# An antibody Fv against the helical face of a PadR protein

A tyrosine stood at the end of one helix, between a short histidine-bearing loop and a long helix lined with glutamates. This was the site on the target, a bacterial protein containing a PadR transcription regulator N-terminal domain.

Target sequence: MEPKREPLTESYFYILLCLYSHANHGYGIMQEAGRLSGGRVKIGSGTMYGAVSNMIKKGWIMESDEESEELQNRGQGVKKKQYVLTGEGRRILEEEILRLTELLESAEKVTGSRPLH

Starting Fv, VH and VL: VH: DVQLQESGPSLVKPSQTLSLTCSVTGDLISRHFWSWIRKFPGNRLEYMGYVYNEEDLYYNPSLKSRISITRDTSKNQYYLDLNSVTTEDTATYYCANLPSDYWGQGTLVTVSA VL: DIVLTQSPATLSVTPGNSVSLSCRASQSKRNIIHWYQQKSHESPRLLIKYRMFLASGIPSRFRGRGRGTRFRLSINSVETEDFGMYFCQQADPDQNTFGGGTKLEIK

Predicted starting complex, target first:
């Protein structure tokens, strides 16, 4: 059985990417996805929290017990949930990166760029 | 900027446990995958393993009966314990993230009687 | 388990010439491949990640390519600062290993 033949949606891709380097809360993920995509990908809050719920079920991300670093600097506990990438979520992201890499290599071969090999 | 620094003994006797510490500044260790890598005399690198959390870690199968990688998020440190060392464990030990954008300076550990 | 075989073991080159370093994996799996440079008395430096993405601050004369079991690092117009050791790494979560390295030296 081939577990990861379907590409991620852009929303799923950017959510995982935003969690690659550090934990983040839902609003922070929506902001960072916009920044990384140059404003092209805008994740609404309904879509964001629906995607997060599904990714938690899949074991790709998990809730963090730690408070947000931003709000910790204000000296008070925070009610906002933080999310972290799991090892499986990292595997899913890395598989998508490799899939995209192979697509780019194939496109380069055809469009008149020099062969990579 | 993220910085990593290895610390621990430079000389360990055969059959003892080699214990090293990696101190991380500039980011929280709870957010990343953290590795130990060693370089033998003769320029051969060996990936030893990583830790993310208590449920998500990896040990090189050649070492898995002897190695433990742990972390302490309150100190922002992670650790290597390698049991039952021999002279073949003499190497420069590095801590690094994964993928390894940031490396410590490395610490030479000599195993000798 | 994956074995990475790098060739040649040593490559002598005159600055200005271009070179290609080989990394061959023993099995055709996903093979997440990273490339590193290590100069004498320094820590390794990441050059290429995920087969082809240039790491931050790395000059565009470095290029990674490959698929399946055959991966290459190209250096277009080698500069004197490029001499040193080069390692490939297969960094899949459950199969993490380094190649034996290629020494790039001045001819």
């Amino acid at each position: 059985m081939e577990p990861k033949r379907e590409p991620l949606t852009e929303s799923y891709f950017y959510i995982l990417l935003c969690l690659y380097s550090h934990a983040n809360h839902g609003y922070g993920i929506m902001q960072e996805a916009g920044r990384l995509s140059g404003g092209r990908v805008k994740i609404g809050s309904g879509t964001m929290y629906g995607a997060v719920s599904n990714m938690i079920k899949k074991g790709w991300i998990m809730e963090s017990d730690e408070e947000s670093e931003e709000l910790q600097n204000r000296g008070q506990g925070v009610k906002k949930k933080q999310y972290v990438l799991t090892g499986e979520g990292r595997r899913i992201l890395e598989e998508e990166i490799l899939r995209l890499t192979e697509l780019l290599e194939s496109a380069e071969k055809v469009t008149g760029s020099r062969p990579l090999h | 900027d993220v910085q990593l620094q290895e610390s621990g003994p430079s000389l360990v006797k055969p059959s003892q446990t080699l214990s090293l510490t990696c101190s991380v500044t500039g980011d929280l260790i709870s957010r990343h995958f953290w590795s130990w890598i060693r370089k033998f005399p003769g320029n051969r690198l060996e990936y030893m393993g990583y830790v993310y959390n208590e449920e998500d870690l990896y040990y090189n199968p050649s070492l898995k009966s002897r190695i433990s990688i742990t972390r302490d998020t309150s100190k922002n440190q992670y650790y290597l314990d390698l049991n039952s060392v021999t002279t073949e464990d003499t190497a420069t030990y590095y801590c690094a993230n994964l993928p390894s954008d940031y490396w410590g300076q490395g610490t030479l550990v000599t195993v000798s009687a | 388990d994956i074995v990475l075989t790098q060739s040649p073991a040593t490559l002598s080159v005159t600055p200005g010439n271009s070179v290609s370093l080989s990394c061959r994996a023993s099995q055709s799996k996903r093979n997440i491949i990273h490339w590193y440079q290590q100069k004498s008395h320094e820590s390794p430096r990441l050059l290429i990640k995920y087969r082809m993405f240039l790491a931050s601050g790395i000059p565009s004369r470095f290029r990674g390519r490959g698929r399946g079991t055959r991966f290459r690092l190209s250096i277009n117009s080698v500069e004197t600062e490029d001499f040193g050791m080069y390692f490939c790494q297969q960094a899949d979560p459950d199969q993490n290993t380094f190649g034996g390295g290629t020494k790039l030296e001045i001819k």

All structures were computed, and each outcome reflected a prediction about binding rather than a measurement. Numbering ran sequentially along each chain, not by an antibody scheme. Binder residues carry a VH or VL label here, and unlabelled residues belong to the target.

In the starting model, VH met the Ser21–His22 loop and the region around Leu85. VL lay along the helix from Arg91 to Glu108, with VL Tyr50 bridging Tyr20 and Glu94. Each variant was made from, and compared with, the best design so far, called the working design.

## VL p.Phe53Trp

The variant with VL p.Phe53Trp ranked about level with the start. In CDR-L2, the phenylalanine had rested on Ile97, whereas the larger indole hydrogen-bonded to Thr101 and lay against Leu104. Contacts in VH were also both gained and lost, so the exchanges may have cancelled. The phenylalanine stayed.

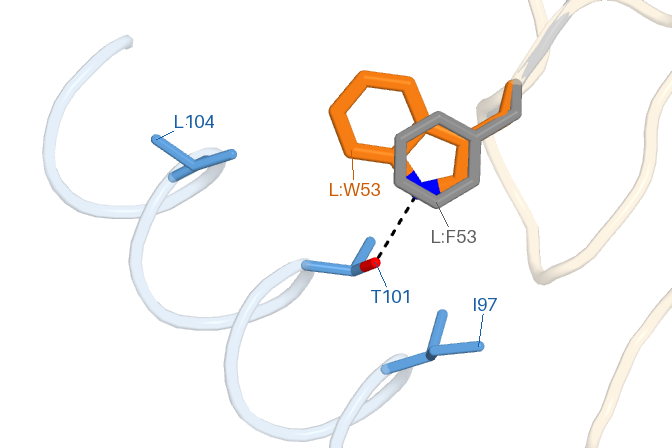
VL p.Phe53Trp beside Ile97, Thr101 and Leu104, with the old side chain in gray, the new one in orange and target residues in blue. Here and below, any dashes link polar atoms that lie close in one sampled model; the text goes by what most predictions agree on, which may be fewer bonds.

## VH p.Arg31Ser

VH p.Arg31Ser ranked higher and became the working design. The CDR-H1 arginine had leaned on His22 and formed a salt bridge with Glu69. Serine kept the His22 contact and exchanged the bridge for a hydrogen bond to the Ala23 backbone. A short polar side chain probably fitted this loop better than a long, flexible one reaching for an exposed charge.

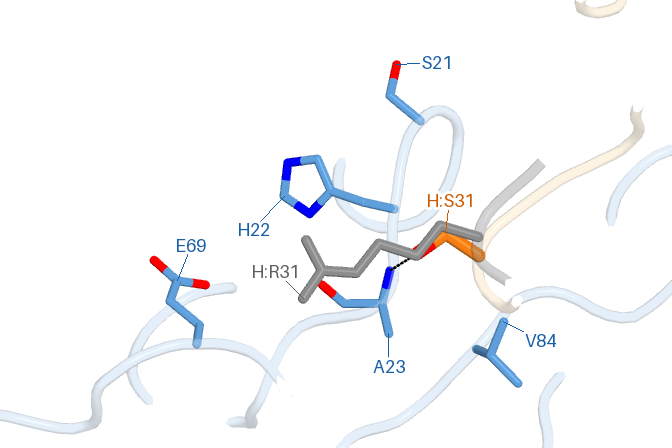
VH p.Arg31Ser with His22, Ala23 and Glu69.

## VH p.His32Tyr, VH p.Asp56Gln and VL p.Ile32Arg

Together, VH p.His32Tyr, VH p.Asp56Gln and VL p.Ile32Arg ranked far lower, and the Fv could not be placed reliably. VH His32 had bonded to the Ser21 backbone, VH Asp56 to the Gly87 backbone, and VL Ile32 had sat against Glu94 and Leu98. All three positions received larger side chains, but no single replacement could be blamed, and none was kept.

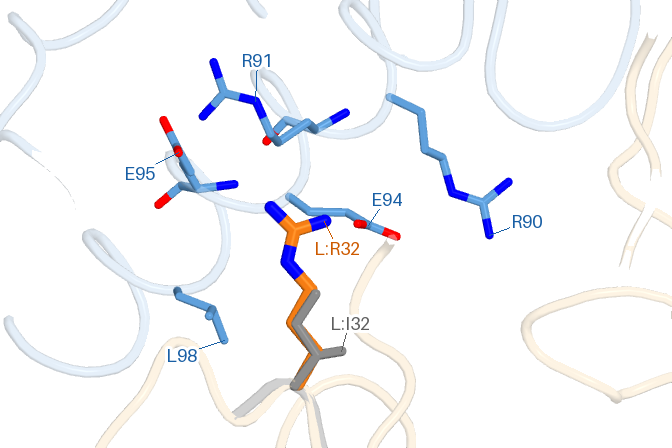
VL p.Ile32Arg, laid onto the earlier design's pose, near Arg91, Glu94 and Leu98.

## VL p.Arg51Lys

VL p.Arg51Lys left the ranking essentially unchanged. Arginine had touched Leu98 and Thr101 while pairing with Glu102. Lysine hydrogen-bonded to Thr101 and paired with Glu105, one helical turn along. This acidic face apparently offered a partner to either cation, and the working design retained arginine.

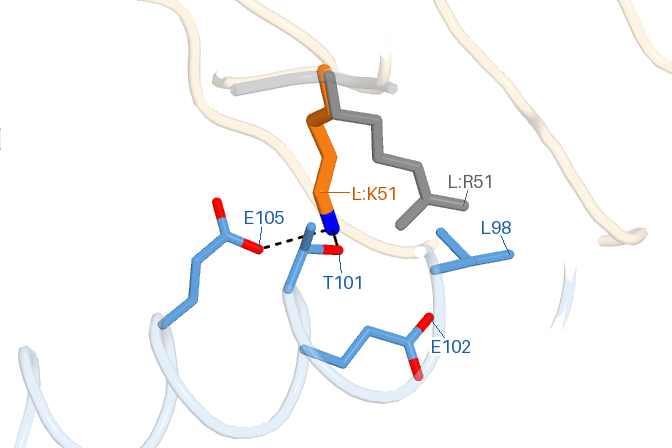
VL p.Arg51Lys against Leu98, Thr101, Glu102 and Glu105.

## VH p.Ser31Glu

With VH p.Ser31Glu, the design was far inferior by the score and was dropped. No dependable binding mode emerged to replace the serine's contacts with His22 and Ala23. The original arginine had reached Glu69 from here, so a carboxylate may have been repelled by that acidic loop, besides being too long for the serine's niche.

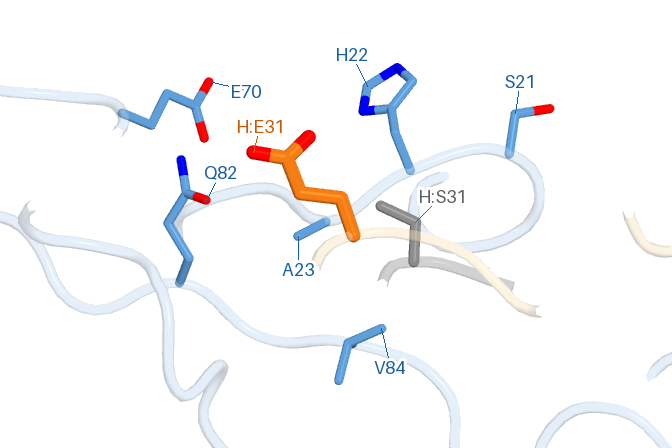
VH p.Ser31Glu near His22, Ala23 and Glu70.

## VL p.Tyr50Asp

VL p.Tyr50Asp ranked far below the working design and was discarded. The CDR-L2 tyrosine had hydrogen-bonded to Tyr20 and Glu94 while its ring lay against both and against Ile97. With aspartate, the docking became uncertain. Removing the ring and putting a negative charge near Glu94 were both plausible causes.

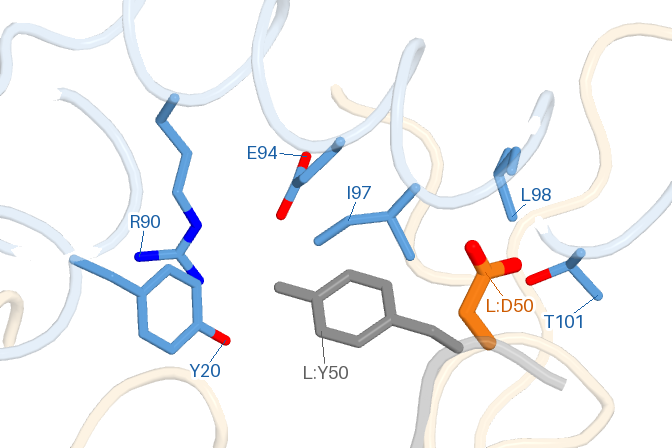
VL p.Tyr50Asp, laid onto the earlier design's pose, among Tyr20, Glu94 and Ile97.

## VH p.Leu28Lys

The score scarcely distinguished VH p.Leu28Lys from the working design. Leucine had made no consistent contact from this edge of CDR-H1, and lysine only grazed Glu69. A complementary charge evidently added little without a settled interaction, so it was not adopted.

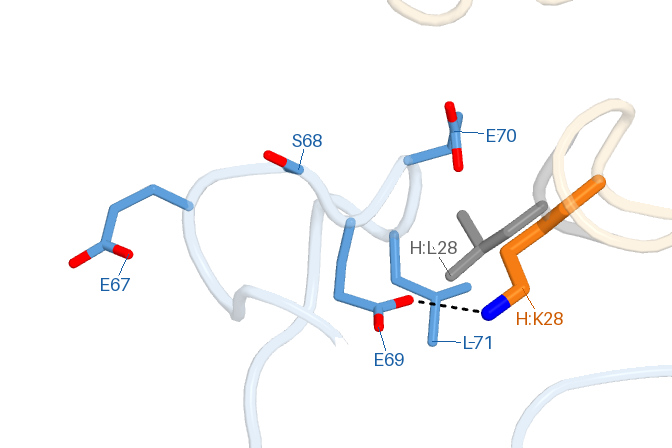
VH p.Leu28Lys beside the loop containing Glu67, Glu69 and Glu70.

## VH p.His32Leu

VH p.His32Leu ranked much the same as the working design. Histidine had bonded to the Ser21 backbone and touched both Ser21 and His22, while leucine kept only the packing against Ser21. That hydrogen bond therefore seemed dispensable, at least with a nonpolar side chain of similar size. Histidine remained.

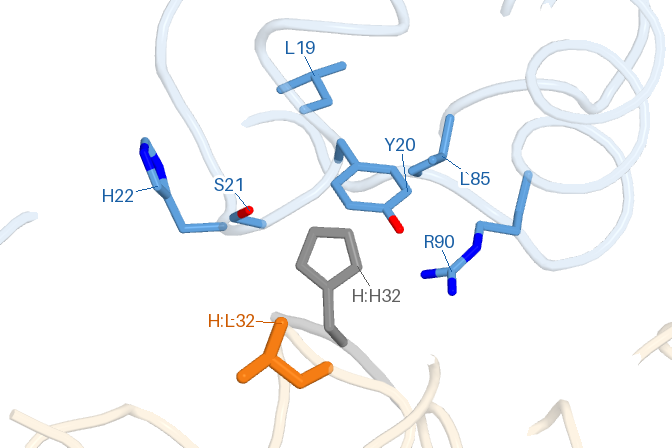
VH p.His32Leu next to Ser21 and His22.

## VL p.Tyr50Trp

VL p.Tyr50Trp was inferior by the score and was set aside. The indole still lay against Tyr20 and Ile97, but the tyrosine's hydrogen bonds to Tyr20 and Glu94 were gone, as was its packing on Glu94. Read with the aspartate variant, this suggested that a ring helped preserve the docking and that the phenolic hydroxyl added something further.

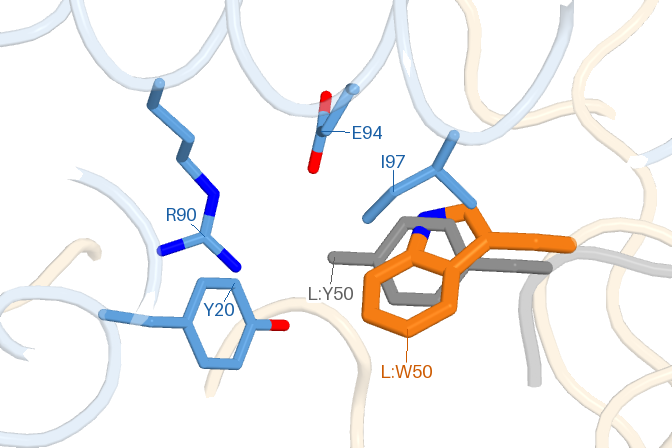
VL p.Tyr50Trp with Tyr20, Glu94 and Ile97.

## VH p.His32Thr, VH p.Pro99Asn and VL p.Met52Arg

The combination of VH p.His32Thr, VH p.Pro99Asn and VL p.Met52Arg ranked higher, and all three entered the working design. VH Thr32 kept the bond to the Ser21 backbone with less bulk. In CDR-H3, proline had merely touched Tyr20, whereas VH Asn99 also hydrogen-bonded to its backbone and side chain. VL Arg52 rested on Thr101, as methionine had.

The Fv shifted as well. VH Ser31 now met Ala23 backbone to backbone, and VH Leu98 lost its backbone bond to Arg90. The asparagine's new bonds were an attractive explanation, but no variant isolated their contribution.

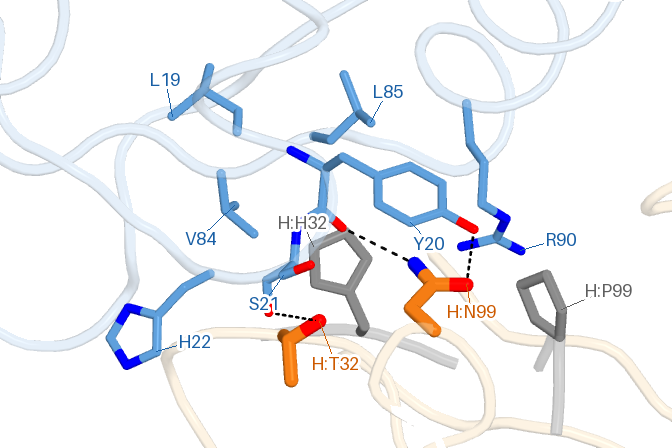
VH p.His32Thr and VH p.Pro99Asn around Tyr20, Ser21, His22 and Arg90.

## VL p.Arg51Val

VL p.Arg51Val ranked lower, so arginine was retained. Valine lost the salt bridge to Glu102 and hardly reached Leu98, and VL Ile32 also came away from that leucine. Since lysine had been tolerated, the position appeared to favor a long cation that could cover the helix and reach a glutamate.

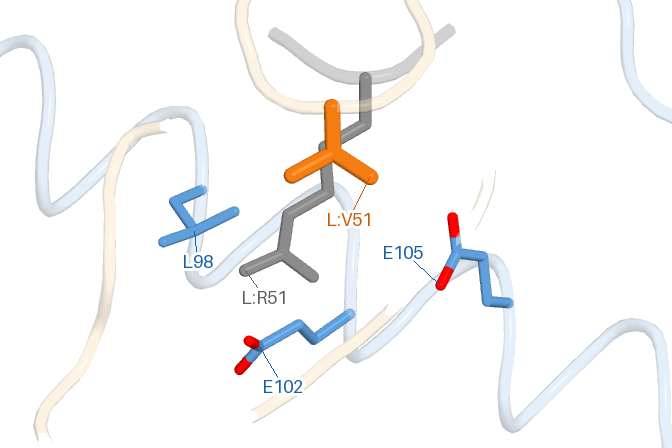
VL p.Arg51Val facing Leu98, Glu102 and Glu105.

## VL p.Lys49Gly, VL p.Arg51Gly and VL p.Arg52Phe

A variant carrying VL p.Lys49Gly, VL p.Arg51Gly and VL p.Arg52Phe fell far down the ranking and was abandoned. The framework lysine had bonded to Tyr20, while the arginines had engaged Leu98, Glu102 and Thr101. No convincing complex was predicted without them. Three positive charges had gone from opposite an acidic helix, and two glycines may have loosened the loop, but these effects could not be separated.

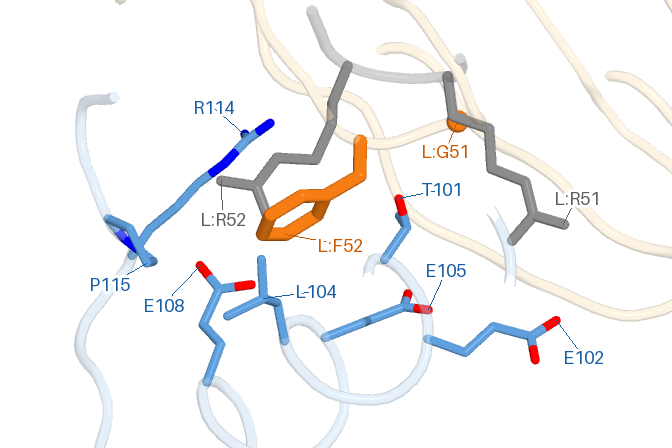
VL p.Arg52Phe and VL p.Arg51Gly near Thr101, Glu102, Glu105 and Glu108.

## VH p.Thr32Asp, VL p.Asn31Leu and VL p.Pro93Ile

VH p.Thr32Asp, VL p.Asn31Leu and VL p.Pro93Ile were jointly far inferior by the score, and none went forward. VH Thr32 had bonded to the Ser21 backbone, VL Asn31 had brushed Leu98, and VL Pro93 in CDR-L3 had lain against Arg91. The variant's orientation on the target was unresolved. A charge beside the Ser21 loop or an altered CDR-L3 shape might have contributed, though the contacts could not settle it.

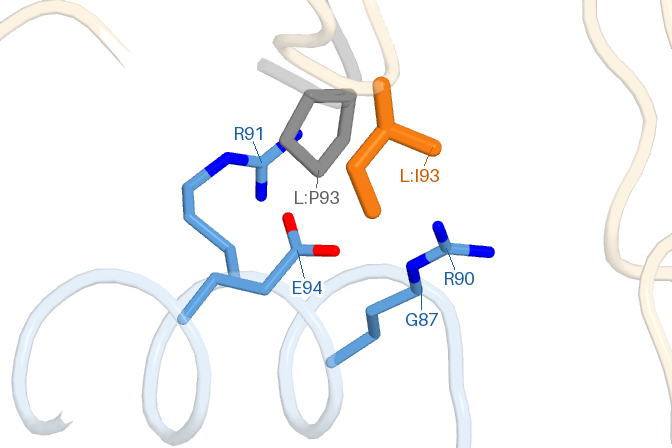
VL p.Pro93Ile near Arg90, Arg91 and Glu94.

## VL p.Ile32Leu

VL p.Ile32Leu ranked lower and was not retained. Both isomers touched Glu94 and Leu98 from CDR-L1. Elsewhere, VL Arg30 gained a salt bridge with Glu95, while VL Pro93 left Arg91 and VH Ser30 lost a backbone bond to Ser64. The local contacts did not explain the decline, although isoleucine's branching may have positioned the loop better.

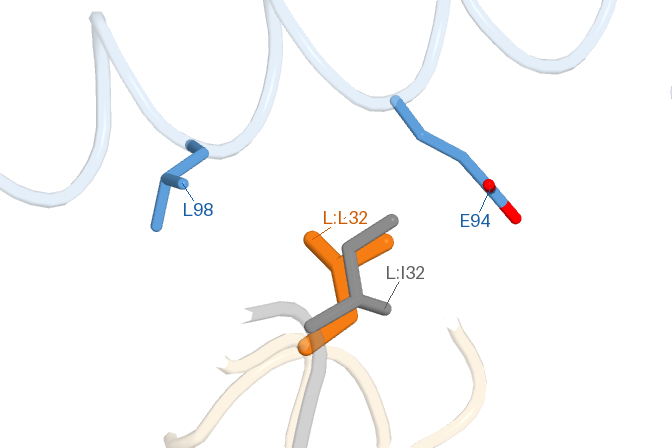
VL p.Ile32Leu against Glu94 and Leu98.

## VH p.Tyr52Leu

VH p.Tyr52Leu was superior by the score and joined the working design. The CDR-H2 tyrosine had covered Met62 and Val84 and bonded to the Asp65 backbone. Leucine gave up that bond and settled against Met62 and Thr86, which VH Asp56 no longer touched. VH Ser31 gained packing on Ala23, and VL Arg30 paired with Glu95, albeit close to the like-charged Arg91. A compact aliphatic group perhaps let the Fv seat more comfortably on this strand surface.

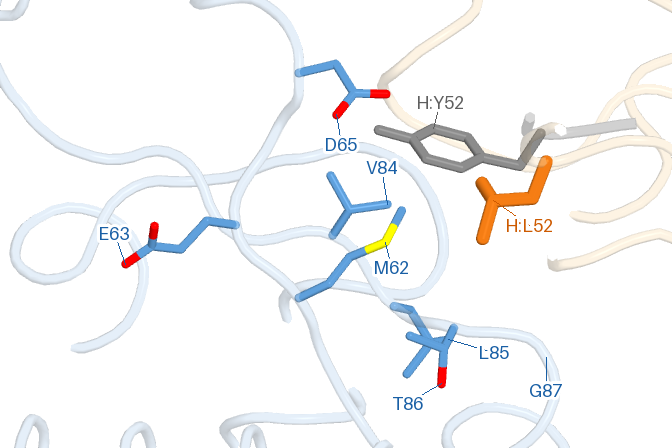
VH p.Tyr52Leu with Met62, Asp65, Val84 and Thr86.

## VH p.Leu52Arg, VH p.Asn53Val and VL p.Lys49Ile

Combining VH p.Leu52Arg, VH p.Asn53Val and VL p.Lys49Ile lowered the rank, and the working design stood. VH Arg52 kept Thr86 but lost Met62, and VH Val53 lacked even the asparagine's faint touch on that methionine. VL Ile49 could not reproduce the lysine's bond to Tyr20. The neighboring VL Tyr50, though unchanged, lost its hydrogen bonds to Tyr20 and Glu94. Disruption on either chain could have accounted for the result.

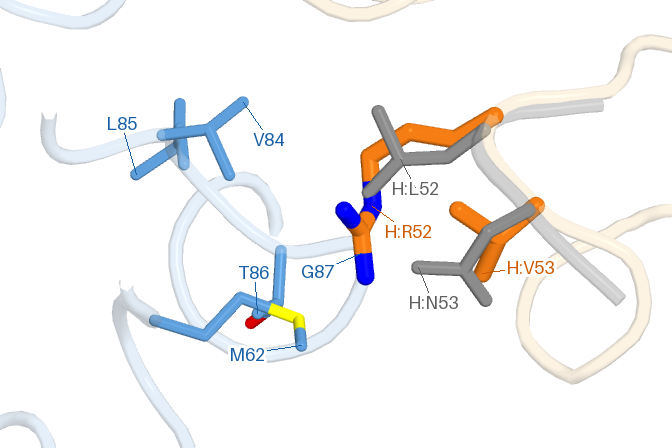
VH p.Leu52Arg and VH p.Asn53Val near Met62, Val84 and Thr86.

## VH p.Ser30Ile, VH p.Asn99Arg and VL p.Tyr50His

The variant with VH p.Ser30Ile, VH p.Asn99Arg and VL p.Tyr50His ranked lower and was left behind. VH Ile30 lay against Glu66, which serine had only skimmed. VH Arg99 kept the bond to the Tyr20 backbone, but placed a positive charge beside Arg90, to which asparagine had hydrogen-bonded. VL His50 held Glu94 and Ile97 but lost Tyr20, and VL Phe53 slipped off Ile97. Charge repulsion and the loss of the Tyr20 contacts were both possible causes.

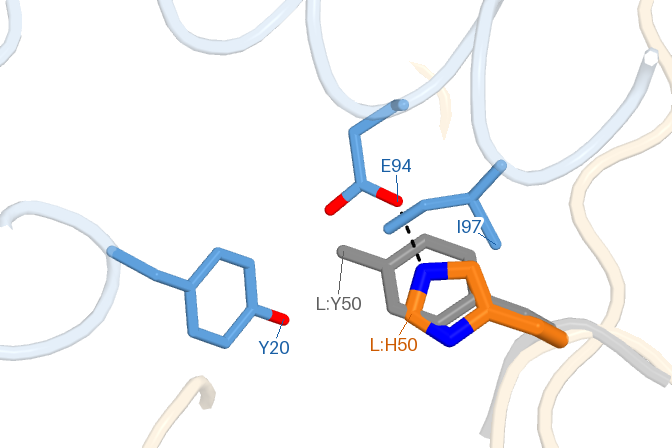
VL p.Tyr50His with Tyr20, Glu94 and Ile97.

## The final design

The best design overall carried VH p.Arg31Ser, VH p.His32Thr, VH p.Tyr52Leu, VH p.Pro99Asn and VL p.Met52Arg. It ranked far higher than the start, and its interface was predicted with confidence.

Final sequence: VH: DVQLQESGPSLVKPSQTLSLTCSVTGDLISSTFWSWIRKFPGNRLEYMGYVLNEEDLYYNPSLKSRISITRDTSKNQYYLDLNSVTTEDTATYYCANLNSDYWGQGTLVTVSA VL: DIVLTQSPATLSVTPGNSVSLSCRASQSKRNIIHWYQQKSHESPRLLIKYRRFLASGIPSRFRGRGRGTRFRLSINSVETEDFGMYFCQQADPDQNTFGGGTKLEIK

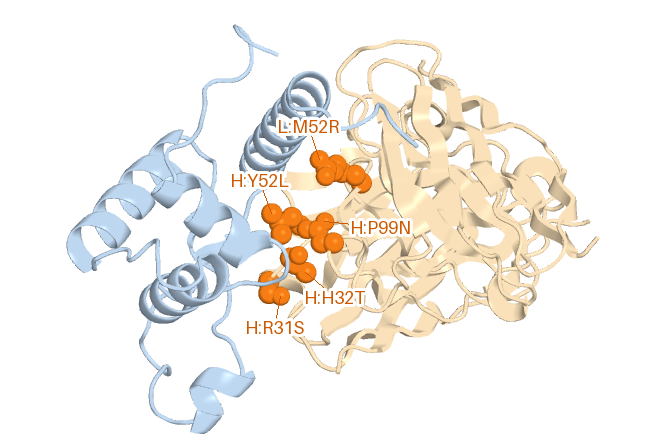
The whole final complex, with the target in pale blue, the binder in pale orange and side chains that differ from the start as orange spheres.

## What the predictions favored

The modelled interface centered on Tyr20, held by VL Lys49, VL Tyr50 and VH Asn99. At VL 50, the predictions favored tyrosine, whose ring and hydroxyl linked Tyr20 to Glu94 and Ile97. At VH 99, a neutral amide bonded to both Tyr20 and Arg90, although its benefit was seen only in combination.

Along the acidic helix, the predictions favored a long cation, arginine or lysine, at VL 51. In the final model, VL Arg30, VL Arg51 and VL Arg52 paired with Glu95, Glu102 and Glu108, respectively. Between these charges, isoleucine was preferred to leucine at VL 32, and either phenylalanine or tryptophan served at VL 53.

On the VH side, compact residues did well: serine at VH 31 against Ala23, and leucine at VH 52 on Met62 and Thr86. VH 32 accommodated histidine, leucine or threonine, while VH Phe33 covered the Leu85–Gly87 segment and Arg90.

The clearest things to avoid were acidic side chains at VH 31 or VL 50, tryptophan at VL 50, and a short nonpolar residue at VL 51. Stripping positive charge from around CDR-L2 or placing it beside Arg90 also looked unfavorable for predicted binding, though that evidence came largely from combined replacements.